# How mutations reshape a nanobody's interface with PTS subunit IIA

The starting design is a 117-residue nanobody that sets its three CDR loops and part of its framework against PTS sugar transporter subunit IIA from Lactobacillales. None of these binders has been made or tested, so structures and outcomes alike are computed predictions.

Target sequence: MNLKQAFIENDSIRLGLSADTWQEAVQLAVQPLIDSGAVTSAYYDAIIASTEKYGPYYVLMPGMAMPHAEEGRGVTRNAFALVTLTKAVTFSAGKEVSFLLTLAATDPSIHTTVAIP

Starting nanobody: EVQLVESGGGLVQTGGSLRLSCTASGSIDDFIFLGWYRQVPGTQYELVAGIFIGDKTHYEDSVKGRFTISRDNAKNTLYLQMNSLKPEDTGMYYCAGLDIDTGASSWGQGTQVTVSS

Modelled complex:
């Protein structure tokens, strides 16, 4: 897989950031991809909408979230971003998150593989 | 299909050190995230330390400066060096990894760490 190279090529890692709300945490997690042109702000909006519809389905392991939308609205190319937080942020259902790995995929089936249909 | 097996736990006095190892049955290069979790009796799983693609690390605040996560890809092994141990570090320590292609997590069986006063 070329996932490792996608990280390296996109300069998509931000460590030690701060957020007070889960919406701010998701914005921070998507921002490297907006900056690189891999996604537009519409993808952030899509992730928020999916989270409100389904809850935080992308909290895949304790402390770790992989934000993504049920569809790739605003995704221009496949990409990942990594953001870590200095303090954990509470998502719904009491799920605490201190690092976020944002997934952006142009193929809709990749979004369903990870957690959502 | 990659299996993880922890070792190196034991009984140690306050101020002591332990080194945990986690050996994988296959390549750890394909995990986008590898981490050490602990479960202290009466609590949920806590992410102690994580290592991400590009060898970026994250530590829970209570272990910063005392614990060091590392990996040796040639040996398919993840390590946790634990120094200046305290009674509150007592717990079952698990090695875990996330395979991004499947969205599946792999977890070891755990190794007990007990820190006595």

Numbering runs sequentially along each chain, without an antibody scheme. In CDR1, binder I32 rests on target F7 and L101, and binder F33 on target M61 and F99. In CDR2, binder F52 meets target L82 and F99, binder I53 meets target K4 and F7, and binder K56 lies against target I13. In CDR3, binder L98 covers target L60, M61 and M64, while binder I100 reaches target L3 and F80. Framework residues Y37, Y45 and W107 gather around the target loop carrying M61 and P62.

## F33G+S105N

Is F33G+S105N tolerated without loss of predicted affinity?

No, much of the starting design's predicted affinity is lost. Both original residues touch target M61, and binder F33 also meets target F99. The variant cannot be placed reliably, but glycine would presumably leave a hollow where the ring sits.

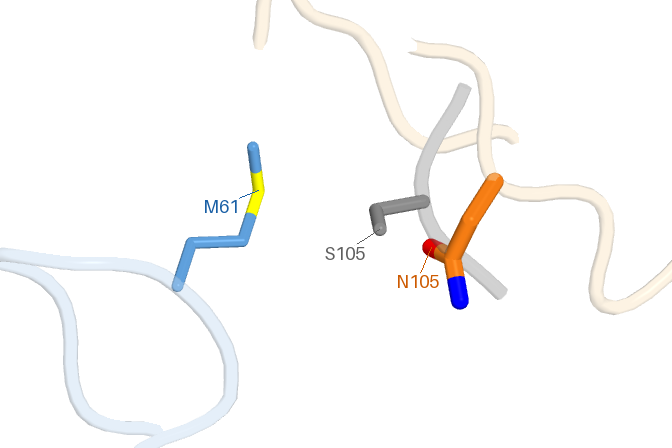
S105N near target M61, overlaid on the earlier pose, with the old side chain gray, the new one orange and target residues blue. Dashes in these pictures mark polar contacts in a single prediction; the text counts only contacts that most of the models share.

## I53E+G97Y+L98M+I100D

Does I53E+G97Y+L98M+I100D bind more tightly or more loosely than the starting design?

Far more loosely, by prediction, and its position on the target is uncertain. Binder I53 and I100 normally touch target F7 and F80, respectively. Acids may suit those oily neighbors poorly, and tyrosine adds bulk where binder G97 only grazes target M61.

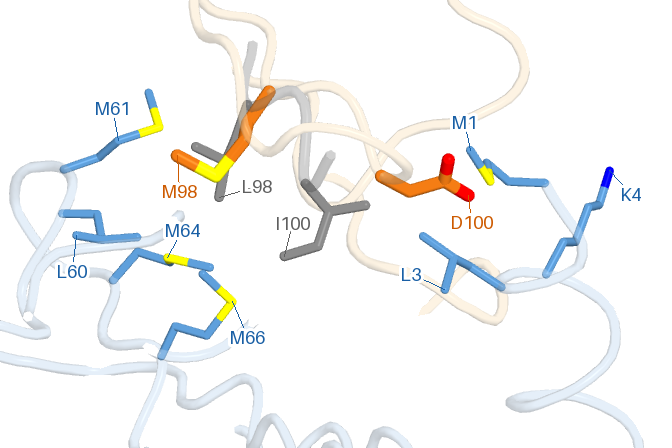
L98M and I100D on the earlier pose, near target L3, L60, M61 and M64.

## F52K+K56R+A96G+G97N

Is the F52K+K56R+A96G+G97N version a better binder than the starting design?

No, it is predicted to be a much poorer one, with no dependable arrangement on the target. A charged lysine replaces the ring lying against target L82 and F99, a plausible cost that cannot be separated from the other mutations.

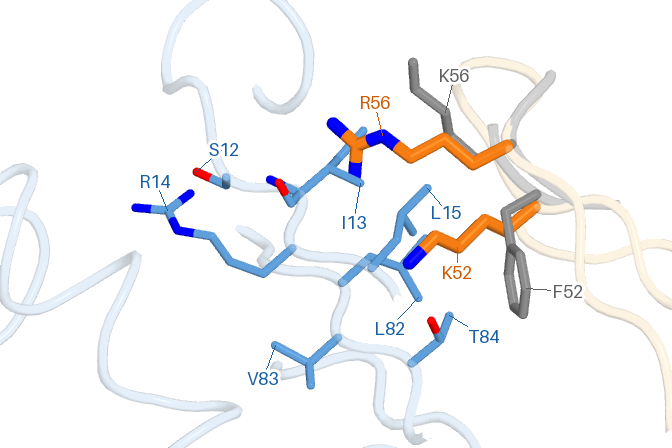
F52K and K56R on the earlier pose, near target I13 and L82.

## I53Y+A96R+I100M+D101M

Does I53Y+A96R+I100M+D101M bind the target more tightly than the starting design?

No, computed binding is far weaker, and the new contacts are unresolved. The isoleucines touching target L3, K4, F7 and F80 are replaced, while a long, charged arginine may crowd the spot where binder A96 brushes target M61.

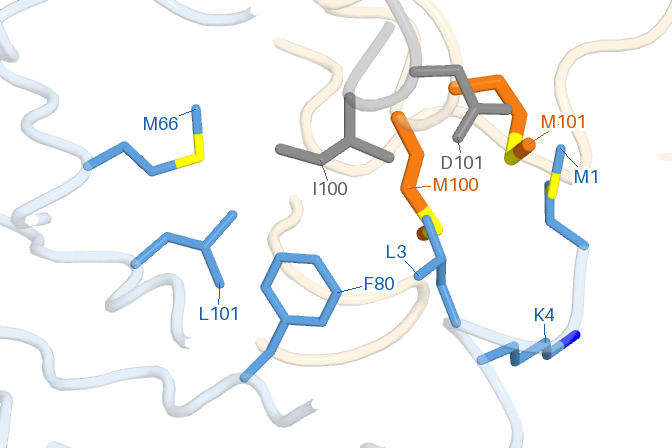
I100M and D101M on the earlier pose, near target L3, F80 and L101.

## I32Y+F52Q

Is I32Y+F52Q expected to enhance or reduce affinity?

It is expected to reduce it sharply, and no trustworthy pose emerges. Polar glutamine may be a poor substitute for the ring against target L82 and F99, or tyrosine may be too large beside target F7 and L101.

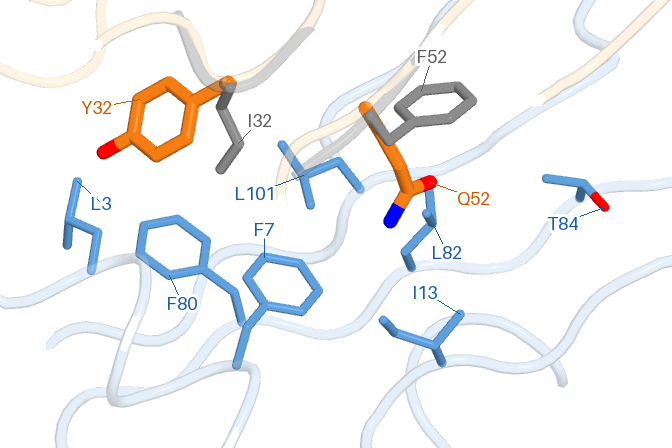
I32Y and F52Q on the earlier pose, near target F7, L82 and L101.

## H58N+I100V

Can the binder take H58N+I100V without losing affinity?

No, predicted affinity falls. Where binder H58 only skims the surface, N58 rests against target T84 and F99 and hydrogen-bonds to the threonine. However, the shorter binder V100 loses the contacts with target L3 and F80, which may outweigh that gain.

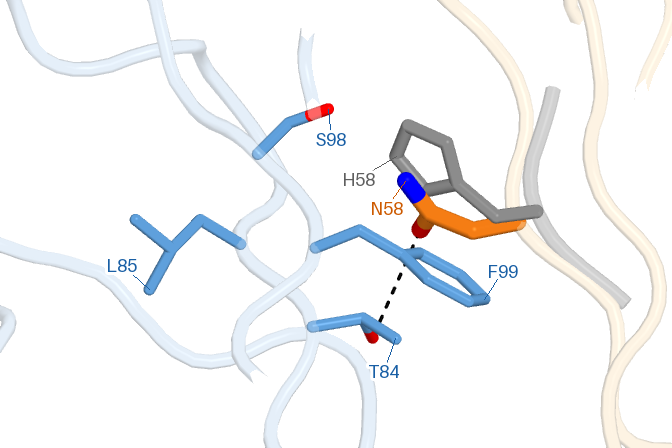
H58N beside target T84, L85, S98 and F99.

## F52L+H58R

Does F52L+H58R hold the target more tightly or more loosely than the starting design?

More loosely, according to the prediction. Leucine is hydrophobic but offers target L82 and F99 no flat aromatic face, and arginine brings length and charge near target T84. Either could matter, but the placement is too uncertain to tell.

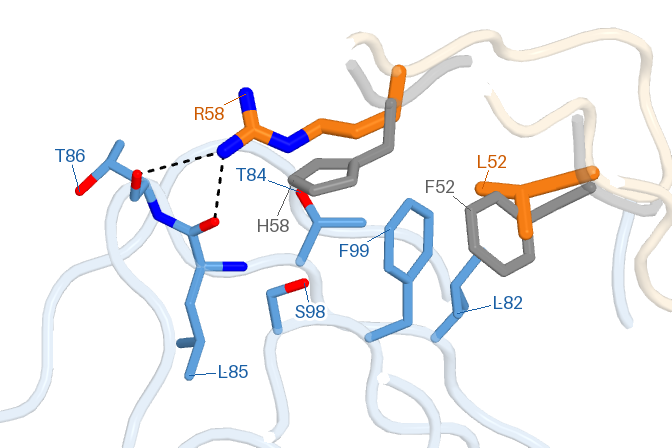
F52L and H58R near target L82, T84 and F99.

## I32D+K56L

Does I32D+K56L make a better binder than the starting design?

Yes, it is predicted to be better, and both mutations carry forward into the best design so far. Binder D32 gives up the isoleucine's contacts with target F7 and L101, while binder position 56 moves from target I13 to L82. Leucine plausibly suits this nonpolar patch better than lysine does.

Other contacts adjust and may contribute. Binder F52 gains target F7, binder Q44 hydrogen-bonds to the backbone of target G94, and binder L47 trades target F99 for G63.

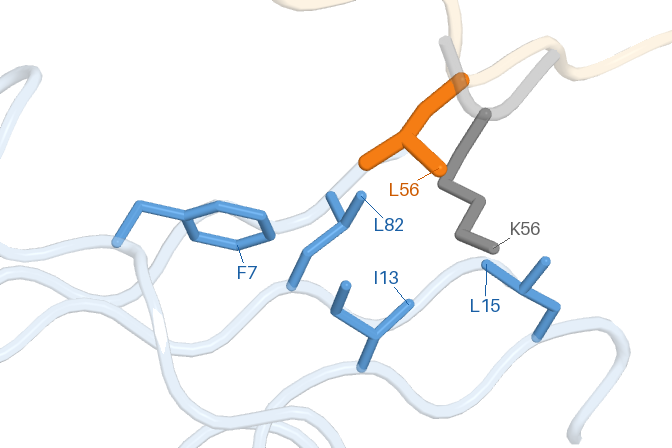
K56L beside target F7, I13, L15 and L82.

## D32R+F33Y+A96Y+L98H

Does D32R+F33Y+A96Y+L98H bind more tightly than the best design so far?

No, modelled binding is much weaker, with no reliable fit to inspect. Binder F33 and L98 both lean on target M61 and M64 beforehand. Adding polar groups there, with a bulky tyrosine at binder position 96, may disturb this hydrophobic cluster.

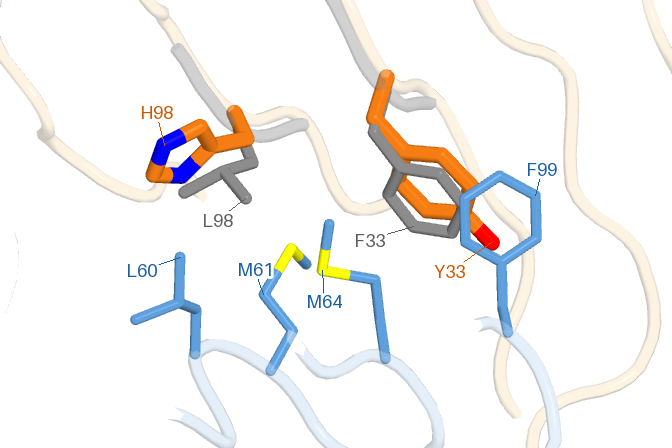
L98H and F33Y on the earlier pose, near target L60, M61, M64 and F99.

## D30E+L56Q

Should D30E+L56Q raise or lower affinity?

It is expected to lower it. Binder D30 has no lasting contact, and E30 merely grazes target K4. Binder Q56 keeps target L82 and adds I13, but binder I53 loses target F7. That loss, or a polar amide among nonpolar side chains, could explain the decline.

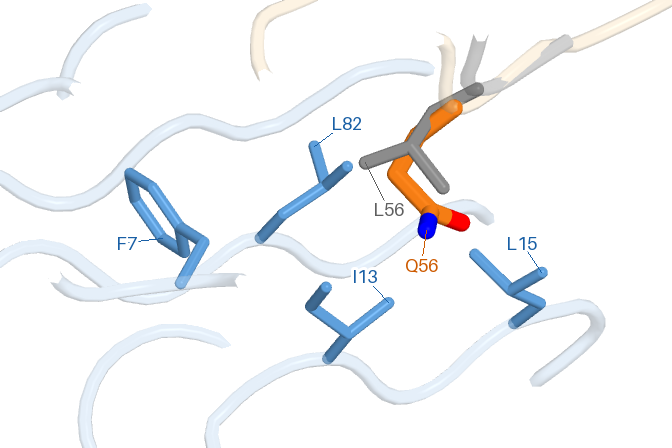
L56Q beside target F7, I13, L15 and L82.

## F52V+L98F

Is F52V+L98F tolerated with affinity intact?

No, predicted affinity drops. Binder F52 spans target F7, F99 and L101, whereas valine reaches only F99. Binder F98 keeps the leucine's partners, and binder D32 picks up target L3. The lost reach seems the likelier cause, though neither mutation is tried alone.

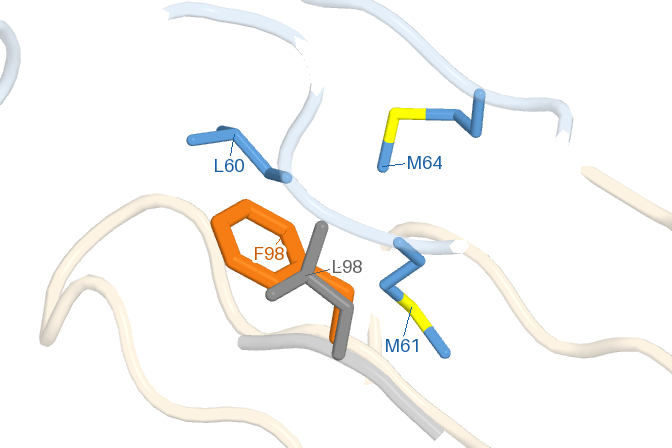
L98F against target L60, M61 and M64.

## F52W+A96L+D101P+S105Y

Is binding tighter or looser with F52W+A96L+D101P+S105Y than with the best design so far?

Much looser, as computed. Binder W52 keeps target L101 but exchanges F7 and F99 for I13, F80 and L82. Binder L96, P101 and Y105 settle against target M61, L3 and L60, respectively.

Yet the pose shifts, parting binder F33 from target M61 and breaking the hydrogen bond from binder Q44 to target G94. The added bulk may be levering the nanobody out of its seat.

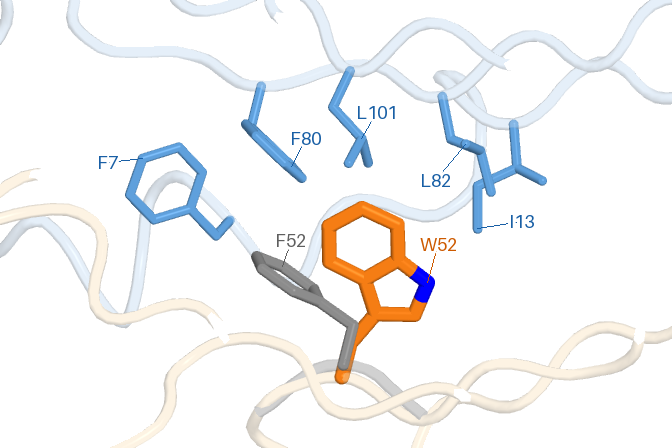
F52W near target F7, I13, F80, L82 and L101, with the old binder laid onto the new pose.

## I53E+L56F+I100L+S105P

Is the I53E+L56F+I100L+S105P version better than the best design so far?

No, they are predicted to be on par, and these mutations are not kept. Binder E53 trades target F7 for K4, and binder L100 keeps target L101 but loses L3. Binder F56 adds target I13, and binder P105 sits more fully against target M61. Gains and losses may cancel.

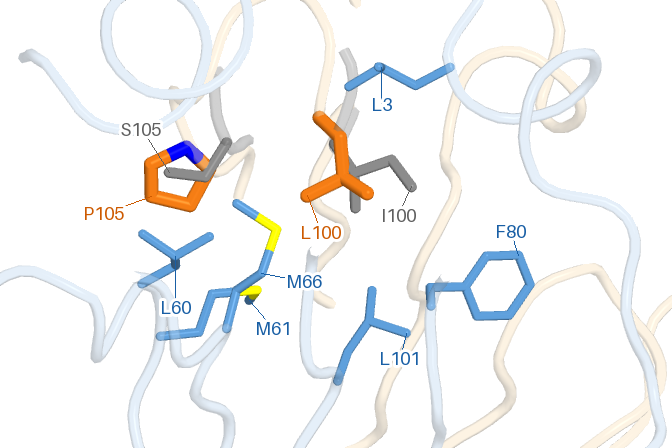
I100L and S105P near target L3, M61 and L101.

## F33V+L98F

Does F33V+L98F grip the target more tightly than the best design so far?

No, predicted binding is far weaker. Binder V33 retains target F99 but no longer reaches M61 or M64, while binder F98 keeps the leucine's partners. L98F also accompanies F52V, with a milder loss, which suggests that shrinking binder F33 costs more than shrinking F52.

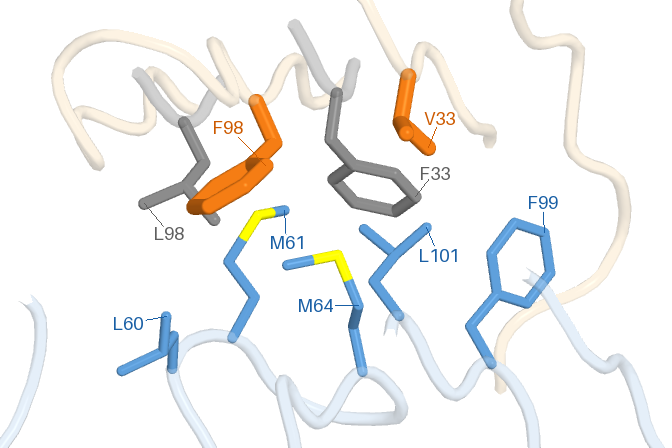
F33V and L98F near target L60, M61, M64 and F99.

## D32Q+F33I+L56M+A96F

Is D32Q+F33I+L56M+A96F likely to strengthen or weaken binding?

It is expected to weaken it greatly, and the variant has no convincing placement. Isoleucine, although hydrophobic, may fail to bridge target M61, M64 and F99 as binder F33 does. A ring at binder position 96 could also crowd target M61.

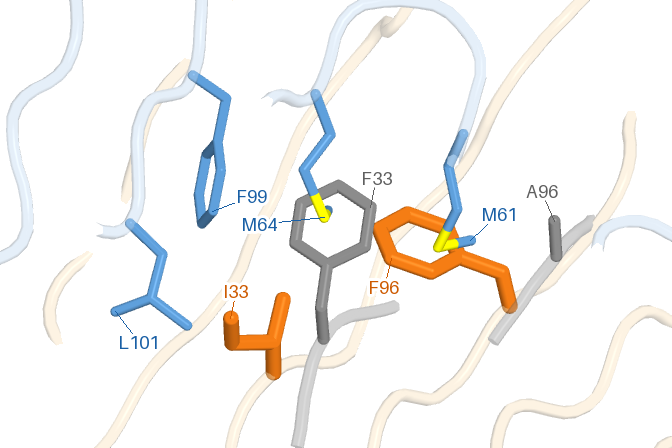
F33I and A96F near target M61, M64, F99 and L101.

## I53V+H58N

Is I53V+H58N tolerated without a drop in affinity?

Yes, predicted affinity even improves, and both mutations join the best design so far. Binder N58 keeps the histidine's contacts with target T84 and F99 but hydrogen-bonds to the backbone of target L85 instead of to S98. Binder V53 lets go of target F7, while binder L47 regains target F99.

The compact amide may fit this strand better. However, H58N also appears in a losing pair with I100V on the starting design, so its own contribution is uncertain.

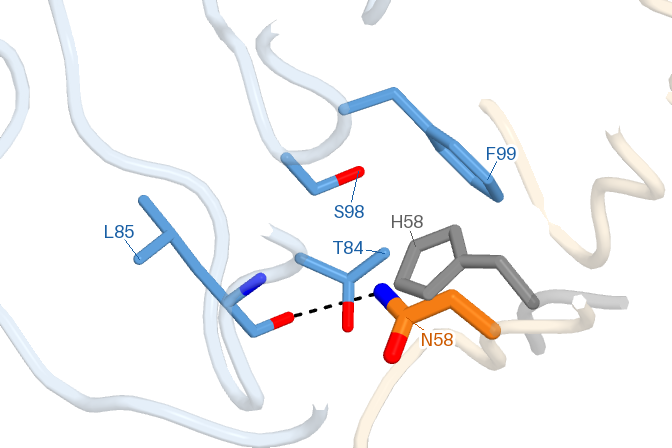
H58N among target T84, L85, S98 and F99.

## L56V+D101F

Does L56V+D101F bind more tightly or more loosely than the best design so far?

Neither, as it is predicted to bind about as well, and the pair is not kept. Binder V56 still touches target L82. Binder F101 reaches target L3 and F80, where the aspartate has no stable contact. Any benefit from the ring may be offset by the smaller valine.

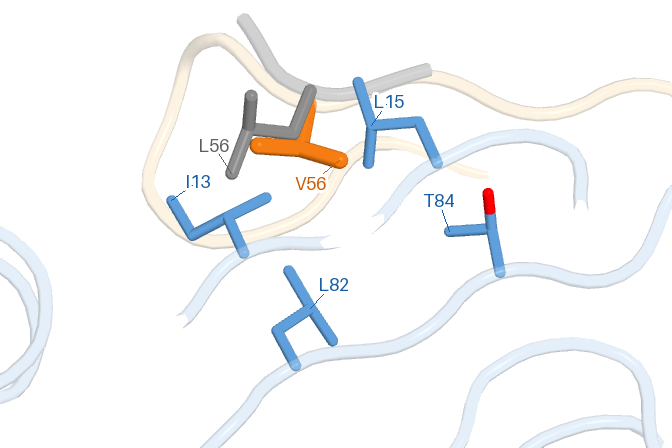
L56V beside target I13, L15, L82 and T84.

## N58D+A96G

Does N58D+A96G give a better binder than the best design so far?

No, a far poorer one is predicted. Binder D58 touches target L15, giving up T84, F99 and the hydrogen bond to L85. The pose moves, and despite new contacts elsewhere, binder F33 loses target M61 and binder Y37 loses target P62.

Unlike asparagine, a charged aspartate side chain cannot donate a hydrogen bond, which may matter here. Glycine could also loosen the base of CDR3.

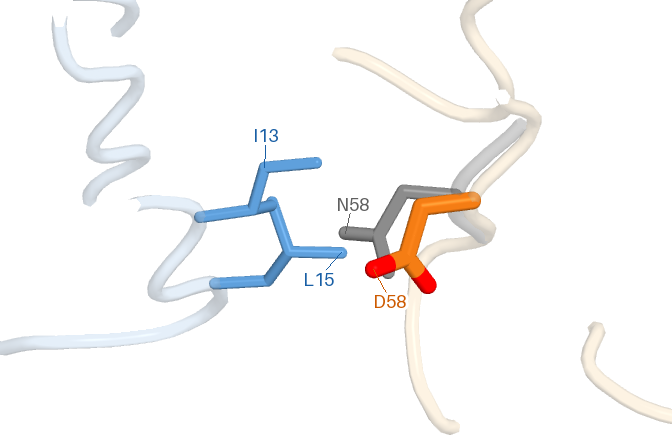
N58D near target I13 and L15, with the old binder laid onto the new pose.

## G54L+L56I+I100V+D101F

Does G54L+L56I+I100V+D101F bind more tightly than the best design so far?

Yes, it is modelled to bind more tightly, and all four mutations are kept. Binder L54 meets target K4 and F7, which glycine does not engage, and binder I56 extends from target L82 to I13 and L15. Binder V100 retains target L101, while binder F101 adds target L3 and F80.

Broader hydrophobic coverage probably helps. Since D101F brings no net gain alongside L56V, the CDR2 mutations may be important, though none is isolated.

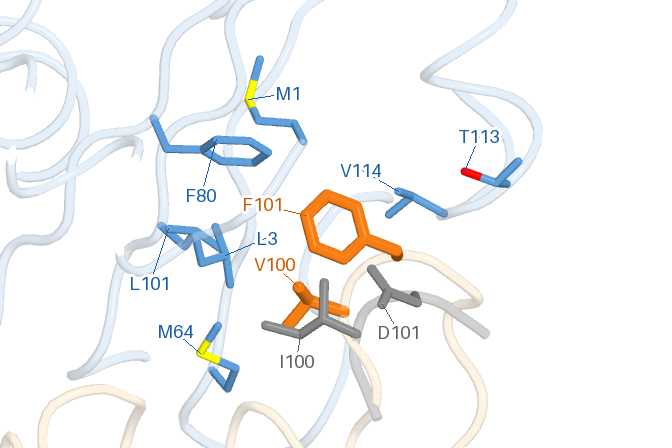
I100V and D101F near target L3, F80 and L101.

## I32D+I53V+G54L+K56I+H58N+I100V+D101F

The best design overall carries these seven mutations and is predicted to bind far better than the start, with a confidently modelled interface.

Final nanobody: EVQLVESGGGLVQTGGSLRLSCTASGSIDDFDFLGWYRQVPGTQYELVAGIFVLDITNYEDSVKGRFTISRDNAKNTLYLQMNSLKPEDTGMYYCAGLDVFTGASSWGQGTQVTVSS

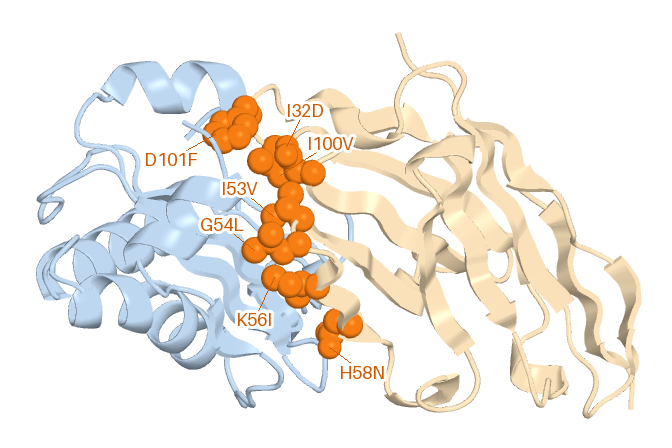
The whole final complex, with the target pale blue, the binder pale orange and side chains that differ from the start as orange spheres.

## What does this target want from a binder?

The predictions favor a broad hydrophobic face built around binder F33, F52 and L98. Phenylalanine at 33 bridges target M61, M64 and F99, phenylalanine at 52 spans target F7, M64, L82, F99 and L101, and leucine at 98 covers target L60 and M61. Every variant replacing one of these fares worse, though always with other mutations present. Binder Y37, Y45 and W107, never varied, cradle target P62, with Y37 hydrogen-bonding to its backbone.

Around that core, the favored binder has leucine at 54 against target K4 and F7, isoleucine at 56 against target I13, L15 and L82, and phenylalanine at 101 against target L3 and F80. Valine suffices at binder positions 53 and 100 in this setting, and a neutral asparagine at 58 supplies a hydrogen bond to the backbone of target L85.

The predictions disfavor combinations that shrink, enlarge or add polarity to the binder's central rings, put a charge at its position 58, or replace its small A96 and G97 beside target M61. New contacts appear most useful when they extend the interface and leave that core seated.